The target was single-stranded DNA-binding protein.

Target sequence: MLMQSDVVVTAFKASKGEMNGKPYDSTKVYIETDMQSGERSKGIVSTQYTWGLSSNYDLIEKFEPPFKARAIFNVVNNGVDSKTLLVDLVPEKVQPKSAS

Starting nanobody, numbered sequentially along the chain: EVQLVESGGGVVQPGGSLRLSCAASGFTYGDPRQYWYRQAAGIERELIAAIASNGLLVYVDSVKGRFTISRDNSENTMYLQMNSLRAEDTGLYYCARYSLAKEGGRYYYETIWGQGTLVTVSS

The predicted pose of the binder on its target:
Amino acid sequence: MLMQSDVVVTAFKASKGEMNGKPYDSTKVYIETDMQSGERSKGIVSTQYTWGLSSNYDLIEKFEPPFKARAIFNVVNNGVDSKTLLVDLVPEKVQPKSAS
Amino acid sequence: EVQLVESGGGVVQPGGSLRLSCAASGFTYGDPRQYWYRQAAGIERELIAAIASNGLLVYVDSVKGRFTISRDNSENTMYLQMNSLRAEDTGLYYCARYSLAKEGGRYYYETIWGQGTLVTVSS
């Protein structure tokens, strides 16, 4: 199931190479998520997502965290567990709000 | 100047098929992402299919298995093959792409929309 969400990106990095004969190639993106609020927990944390290959870094490299972005997630469920995959990430245009 | 032009819309019976095209011009090579949206009367545009950043094809559940997005080798034209059409598929279909722009020293993505092509599914 695809889900679109407005998010705040707090960090991102790309890695590509080989270690112990095993190749790796990814972009990692850190997105603010709310801590479950309750009487004894509050705040905002960041969740790491893998966003495709390291070439995806080029799509956001000119943007300085923190920045707002539109994210597309694919929520995959096997009937017991669910996982959320980051499919697409586009920094949002900052709209000049009428400050008349 | 960047431009997207949709075509291929029309009137079709339930269970029928249509193939939409989205011709792109003026885009420099770069961001590979391309999208199909639709807008039914009285609701906002909704994403229905995409070619994501790594060439991954994604679909919303309501069209999965019935619609197929594709792109020719030139990457100047994207297609949406729509099969097993239903009345709920009626709407204005738009393609979209991103263009990277810079204003006031800051970068932003601008969404480029086509004019839309109308699809009507009725008996």
């Amino acid at each position: 199931m695809l889900m679109q969400s407005d998010v705040v990106v707090t960090a991102f990095k790309a890695s590509k190479g080989e270690m112990n004969g095993k190749p790796y190639d990814s972009t990692k993106v850190y997105i603010e998520t709310d801590m479950q609020s309750g009487e004894r927990s509050k705040g905002i944390v960041s969740t790491q997502y893998t966003w495709g290959l390291s070439s995806n870094y080029d799509l956001i490299e000119k943007f300085e965290p923190p920045f707002k972005a539109r994210a597309i997630f694919n929520v995959v469920n096997n009937g017991v567990d669910s996982k959320t995959l980051l499919v697409d990430l586009v920094p949002e245009k900052v709209q000049p709000k009428s400050a008349s | 100047e960047v431009q997207l032009v949709e075509s291929g819309g029309g009137v079709v019976q339930p269970g029928g098929s249509l193939r939409l095209s989205c011709a792109a011009s003026g885009f420099t090579y770069g961001d590979p992402r391309q999208y199909w949206y639709r807008q039914a009367a009285g609701i906002e545009r909704e994403l229905i299919a995409a070619i994501a950043s790594n060439g991954l094809l994604v679909y919303v559940d309501s069209v999965k298995g019935r619609f197929t997005i594709s792109r020719d080798n030139s990457e100047n034209t994207m297609y949406l093959q729509m099969n097993s059409l239903r009345a709920e598929d009626t709407g204005l279909y738009y393609c979209a792409r991103y263009s990277l722009a810079k204003e006031g020293g800051r970068y932003y993505y601008e969404t480029i929309w086509g004019q839309g092509t109308l699809v009507t599914v009725s008996s």

All structures and outcomes described here were predicted by computation, and none was measured in an experiment.

## Variant 1: position 29

The first mutation was Y to S at position 29, in the binder's CDR1, where the tyrosine had no steady contact with the target. The variant was predicted to bind more tightly and became the baseline. S29 made no steady contact either, but binder S53 now packed against target W51, suggesting an indirect effect on how the loops sat.

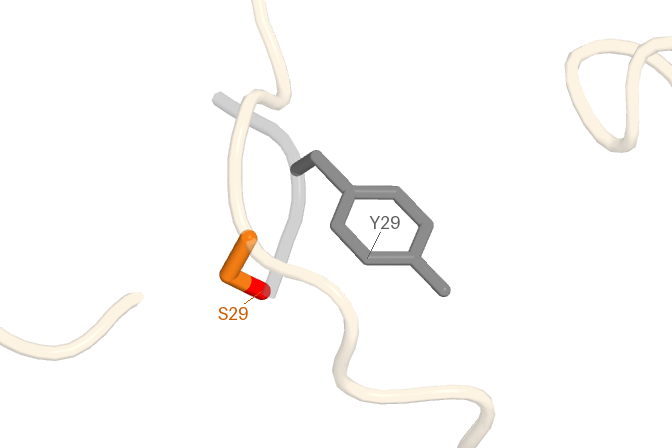
Y to S at position 29, with the old side chain gray and the new orange; target residues, blue in other close-ups, are too distant to appear. Here and below, any dashes link polar atoms that lie close in one sampled model; the text counts only contacts that most of the models share.

## Variant 2: positions 59 and 109

Two binder tyrosines changed together: Y to F at position 59 in CDR2 and Y to F at position 109 in CDR3. Y59 only grazed target L2, whereas Y109 hydrogen-bonded to the backbone of target L59 and lay against target F63, V90 and P91.

The pair was predicted to destabilize the complex severely and was dropped. No reliable binding arrangement emerged. Each mutation removed just a hydroxyl, and the hydrogen-bonding one on Y109 was the likelier cause, though this variant could not separate them.

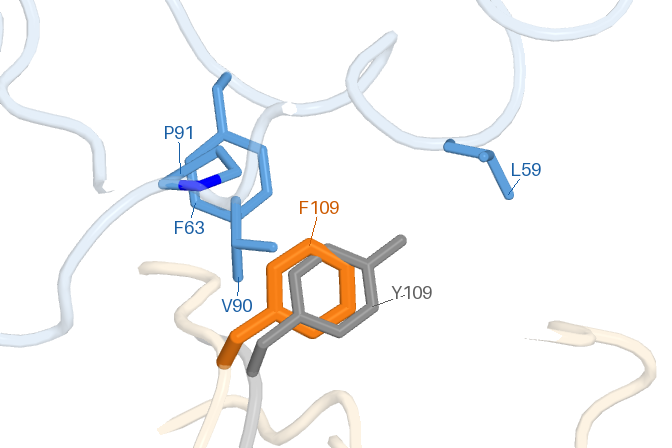
Y to F at position 109, with target L59, F63, V90 and P91.

## Variant 3: positions 107 and 109

Within CDR3, Y to W at position 107 was combined with Y to F at position 109. Y107 rested on target K62 and F63, near the backbone hydrogen bond made by Y109. Predicted binding was far weaker, and the baseline stood.

Both new rings kept the old packing partners, but F109 could not bond to target L59, and binder Y35 stopped packing on target D88. Suspicion again fell on the missing hydroxyl, without clearing the tryptophan.

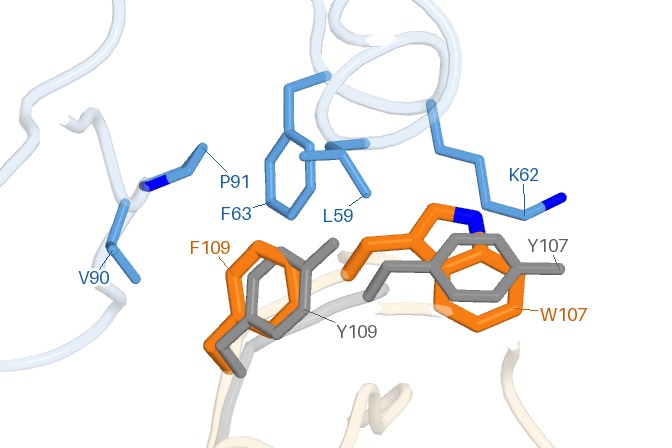
Y to W at position 107 and Y to F at position 109, with target L59, K62, F63, V90 and P91.

## Variant 4: position 33

The mutation R to E at position 33 reversed a charge in CDR1. The arginine had formed a salt bridge with target D88 and a hydrogen bond to the backbone of target L89. The reversal was predicted to weaken binding greatly and was discarded. The binder could no longer be placed with confidence, probably because glutamate had no hydrogen to donate and would repel D88.

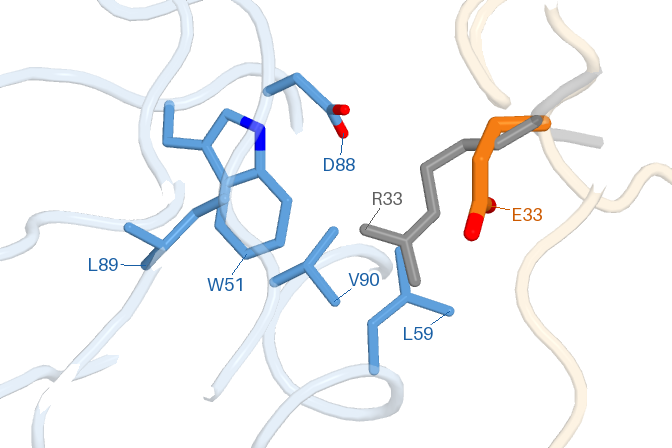
R to E at position 33, laid onto the earlier pose, with target W51, L59, D88, L89 and V90.

## Variant 5: position 59

Next came Y to V at position 59, replacing the CDR2 ring that brushed target L2. This variant was predicted to bind much more weakly and was set aside.

V59 had no steady target contact. Elsewhere, binder N54 lost its hold on target L53 and binder Y35 its packing on target D88, while binder R33 and A52 gained packing on target D88 and V87, respectively. These scattered shifts suggested that the ring had supported the binder's shape in a way that a short, branched side chain could not.

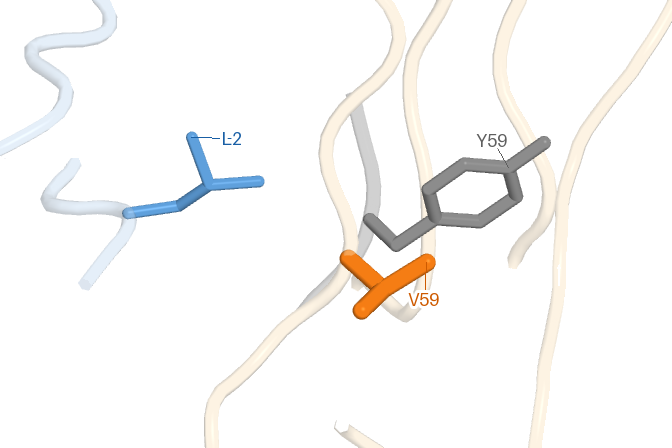
Y to V at position 59, with target L2.

## Variant 6: position 53

In CDR2, S to F at position 53 replaced a serine that hydrogen-bonded to target W51 and N56 and also packed on W51. A large destabilization of the complex was predicted, so serine stayed.

F53 touched target W51, G52, N56 and V87 but made neither hydrogen bond. Binder N54 also lost its bonds to target L53 and N56, and framework L47 left target Q4. The bulky ring probably disrupted a close polar fit that extra packing could not replace.

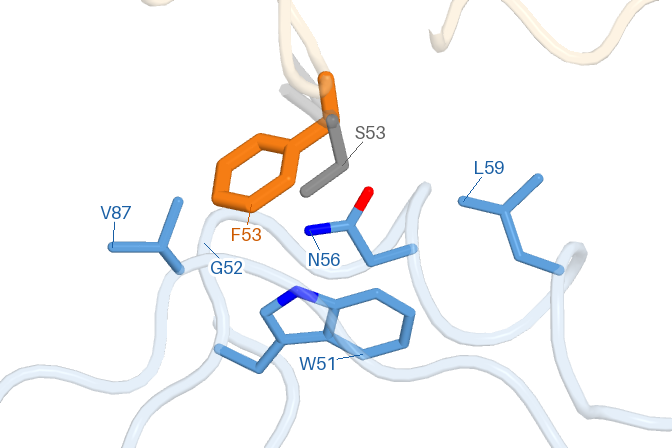
S to F at position 53, with target W51, G52, N56, L59 and V87.

## Variant 7: positions 34 and 107

This variant paired Q to M at position 34 with Y to W at position 107. Q34, in CDR1, had no lasting target contact, while Y107 lay on target K62 and F63. Together the mutations were predicted to strengthen binding, and both entered the baseline.

M34 found no steady partner and W107 kept the same ones, so the contacts did not explain the gain. Neither mutation could be credited from this variant alone.

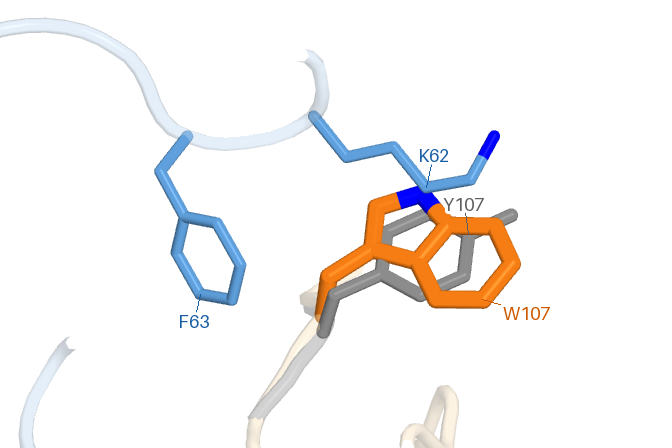
Y to W at position 107, with target K62 and F63.

## Variant 8: position 109

Y to F at position 109 was now made alone, removing the hydroxyl that bonded to the backbone of target L59. It was predicted to weaken binding sharply and was rejected.

F109 still packed against target F63, V90 and P91, leaving the hydrogen bond as the evident loss. A backbone polar group is costly to cover without a partner, which may explain why one oxygen mattered so much. That loss could also account for variants 2 and 3.

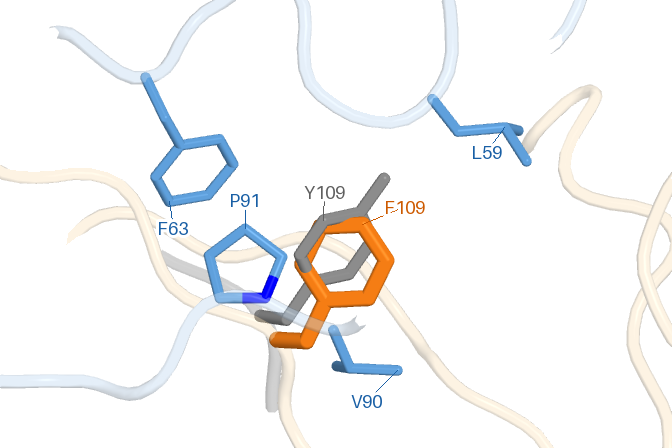
Y to F at position 109, with target L59, F63, V90 and P91.

## Variant 9: position 35

The CDR1 mutation Y to R at position 35 replaced a residue that both hydrogen-bonded to target D88 and packed against it. The complex was predicted to be strongly destabilized, and tyrosine was retained.

R35 formed a salt bridge with D88, and binder Y109 gained packing on target L59, but binder N54 lost its contacts with target L53 and S55. With binder R33 already paired to D88, a second arginine may have crowded the site and displaced CDR2.

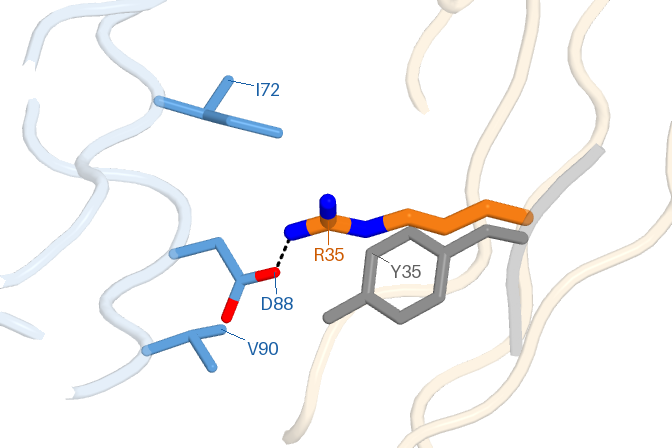
Y to R at position 35, with target I72, D88 and V90.

## Variant 10: position 59

Y to F at position 59 was tested by itself, at the site of the glancing contact with target L2. Predicted binding was essentially unchanged, and the baseline kept tyrosine. F59 grazed L2 just as lightly. Set beside the valine result, this suggested that the ring mattered here and the hydroxyl was dispensable, unlike at position 109.

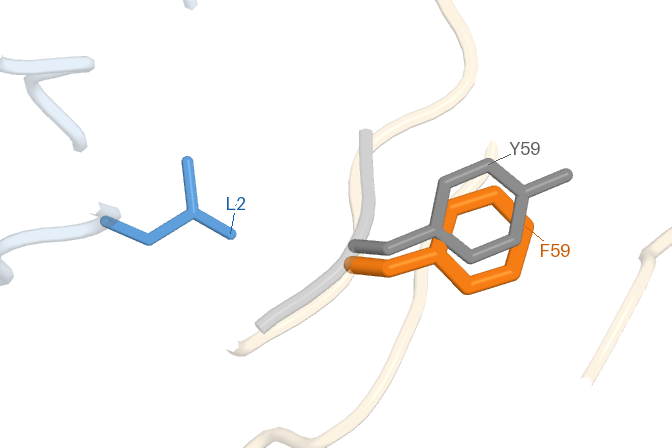
Y to F at position 59, with target L2.

## Variant 11: position 52

A to L at position 52 enlarged a CDR2 side chain that scarcely reached target V87. The mutation was predicted to stabilize the complex and was carried into the baseline. L52 packed against target V87 and D88. Leucine probably filled space that alanine had left open, adding nonpolar contact without sacrificing a hydrogen bond.

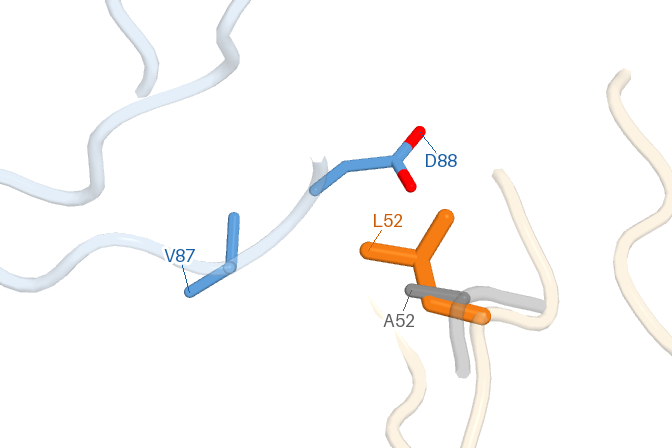
A to L at position 52, with target V87 and D88.

## Variant 12: position 54

Nearby in CDR2 came N to E at position 54. The asparagine packed on target L53 and hydrogen-bonded to its backbone, as well as to target S55 and N56. The variant was predicted to bind about as tightly as the baseline and was not adopted. E54 kept everything except the bond to N56, which was apparently expendable or compensated for.

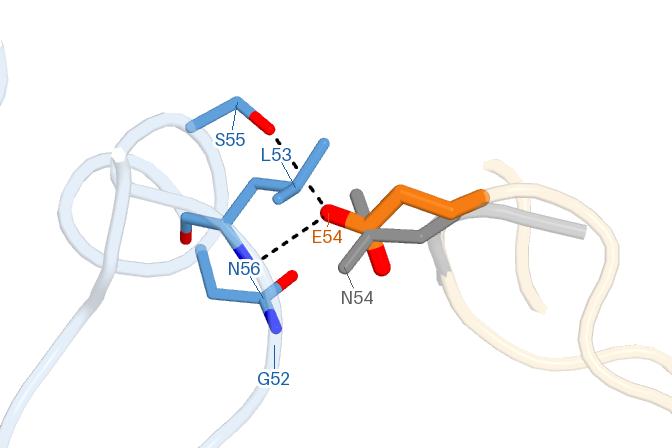
N to E at position 54, with target G52, L53, S55 and N56.

## Variant 13: position 54

N to D at position 54 exchanged the same amide, with its bonds to target L53, S55 and N56, for an acid of similar size. The predicted stability of the complex hardly moved, and asparagine remained. D54 preserved only the packing and backbone bond with L53. Both acids kept those contacts, suggesting that they counted for more than the bonds to S55 and N56.

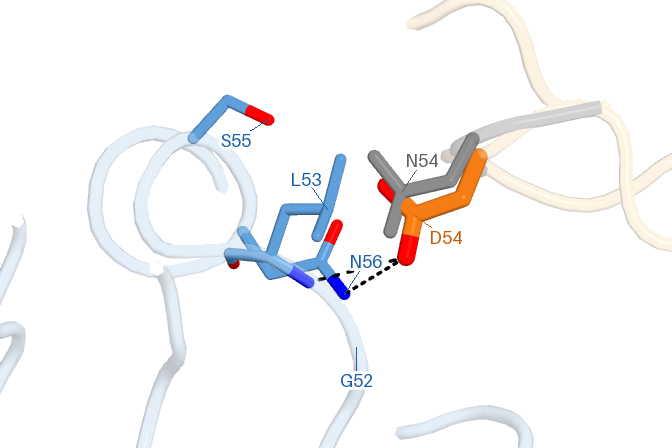
N to D at position 54, with target G52, L53, S55 and N56.

## Variant 14: position 107

W to Y at position 107 restored the original residue where tryptophan rested on target K62 and F63. The reversal was predicted to leave binding about the same, so W107 stayed. Tyrosine covered the same partners, and either ring seemed sufficient. By inference, the gain in variant 7 owed more to M34, perhaps through packing within the binder.

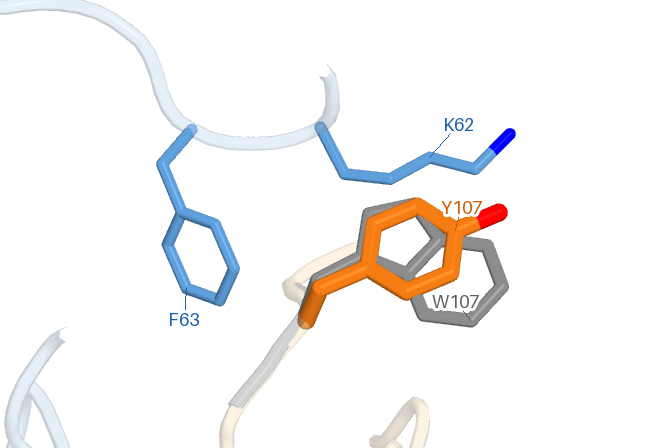
W to Y at position 107, with target K62 and F63.

## Variant 15: positions 58 and 98

V to A at position 58 in CDR2 accompanied Y to W at position 98 in CDR3. V58 had packed on target L2, and Y98 on target V90. The variant was predicted to bind far more weakly, and neither mutation was kept.

No dependable structure of the complex was obtained. Alanine may have left a gap, or tryptophan may have been too large, but their effects could not be told apart.

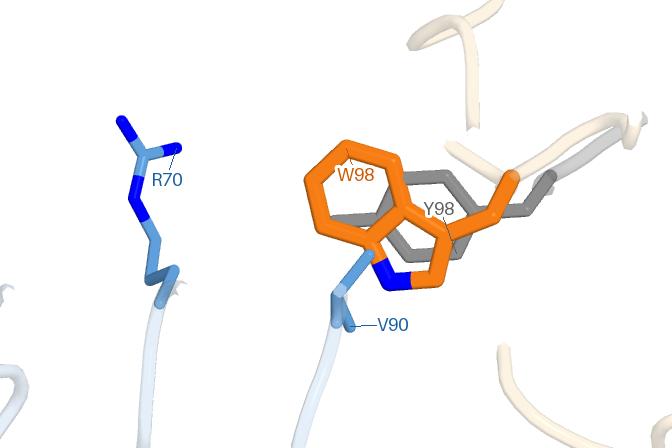
Y to W at position 98, with target R70 and V90.

## Variant 16: position 108

In CDR3, Y to I at position 108 replaced a ring lying against target K93. No appreciable change in binding was predicted, and the baseline held. I108 also packed on K93, suggesting that this contact needed only a nonpolar surface for the lysine's hydrocarbon stretch.

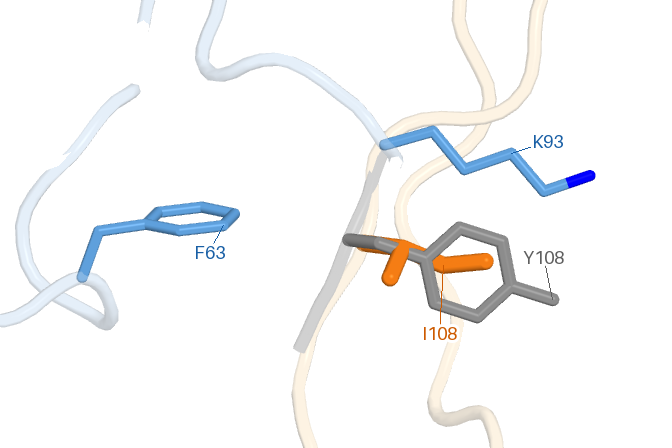
Y to I at position 108, with target F63 and K93.

## Variant 17: position 103

E to D at position 103 shortened a CDR3 side chain with no persistent target contact. The mutation was predicted neither to stabilize nor to destabilize the complex appreciably, and was left out. D103 likewise had no steady partner, so a change that preserved the charge probably had little to disturb.

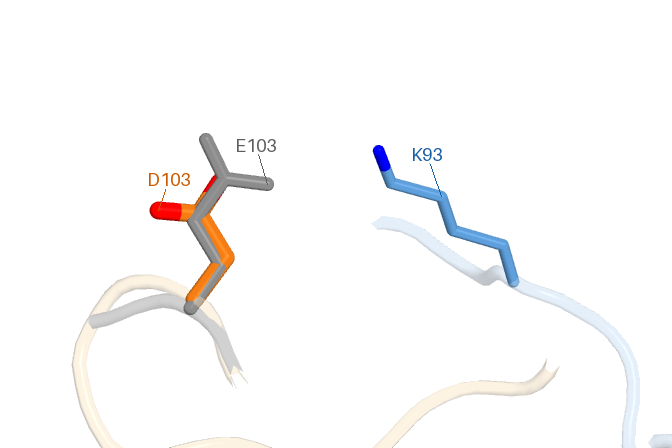
E to D at position 103, with target K93.

## Variant 18: position 33

R to M at position 33 put an uncharged chain in place of the CDR1 arginine, which packed on target L59, paired with target D88 and bonded to the backbone of target L89. Binding was predicted to weaken drastically, and arginine was kept.

The binder again had no well-defined placement. Since methionine would not repel D88, both substitutions at this position pointed to a need for arginine's positive charge and hydrogen-bond donors.

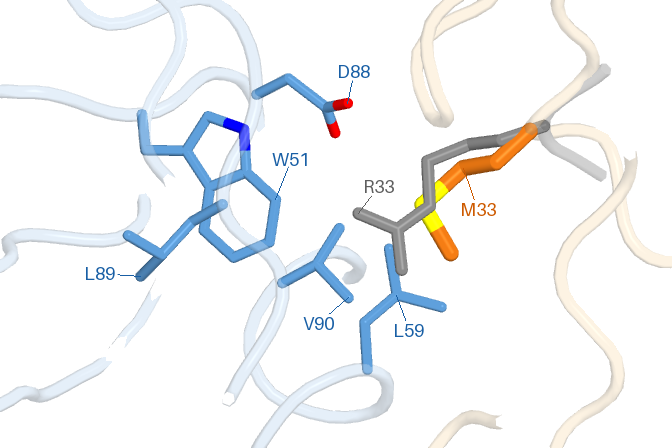
R to M at position 33, laid onto the earlier pose, with target W51, L59, D88, L89 and V90.

## The resulting design

The best design was variant 11, which carried Y to S at position 29, Q to M at position 34, A to L at position 52 and Y to W at position 107. It was predicted to bind far more tightly than the starting nanobody, with a confidently modelled interface.

Final sequence: EVQLVESGGGVVQPGGSLRLSCAASGFTSGDPRMYWYRQAAGIERELIAAILSNGLLVYVDSVKGRFTISRDNSENTMYLQMNSLRAEDTGLYYCARYSLAKEGGRWYYETIWGQGTLVTVSS

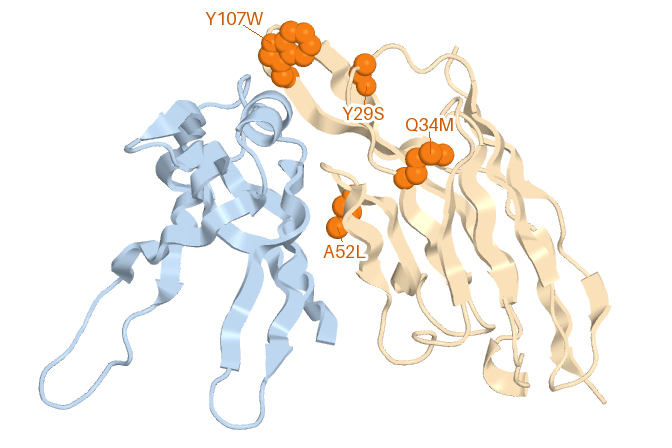
The final complex, with the target pale blue, the binder pale orange and side chains that differ from the start as orange spheres.

The predictions favored three anchors on the binder: arginine at 33 for target D88 and the L89 backbone, tyrosine at 35 for D88, and tyrosine at 109, with its ring on target F63, V90 and P91 and its hydroxyl on the L59 backbone. In CDR2 they favored leucine at 52 against target V87, a small polar serine at 53, a residue at 54 able to bond to the backbone of target L53, and an aromatic ring at 59. Either tyrosine or tryptophan served at 107, and tyrosine or isoleucine at 108. Binder S29, and probably M34, helped indirectly.

The changes to avoid, by these predictions, were replacing R33, removing the hydroxyl at 109, adding a second arginine at 35, putting a bulky ring at 53, losing the ring at 59, and shrinking 58 while enlarging 98. Added packing was favored where it left the key polar contacts intact.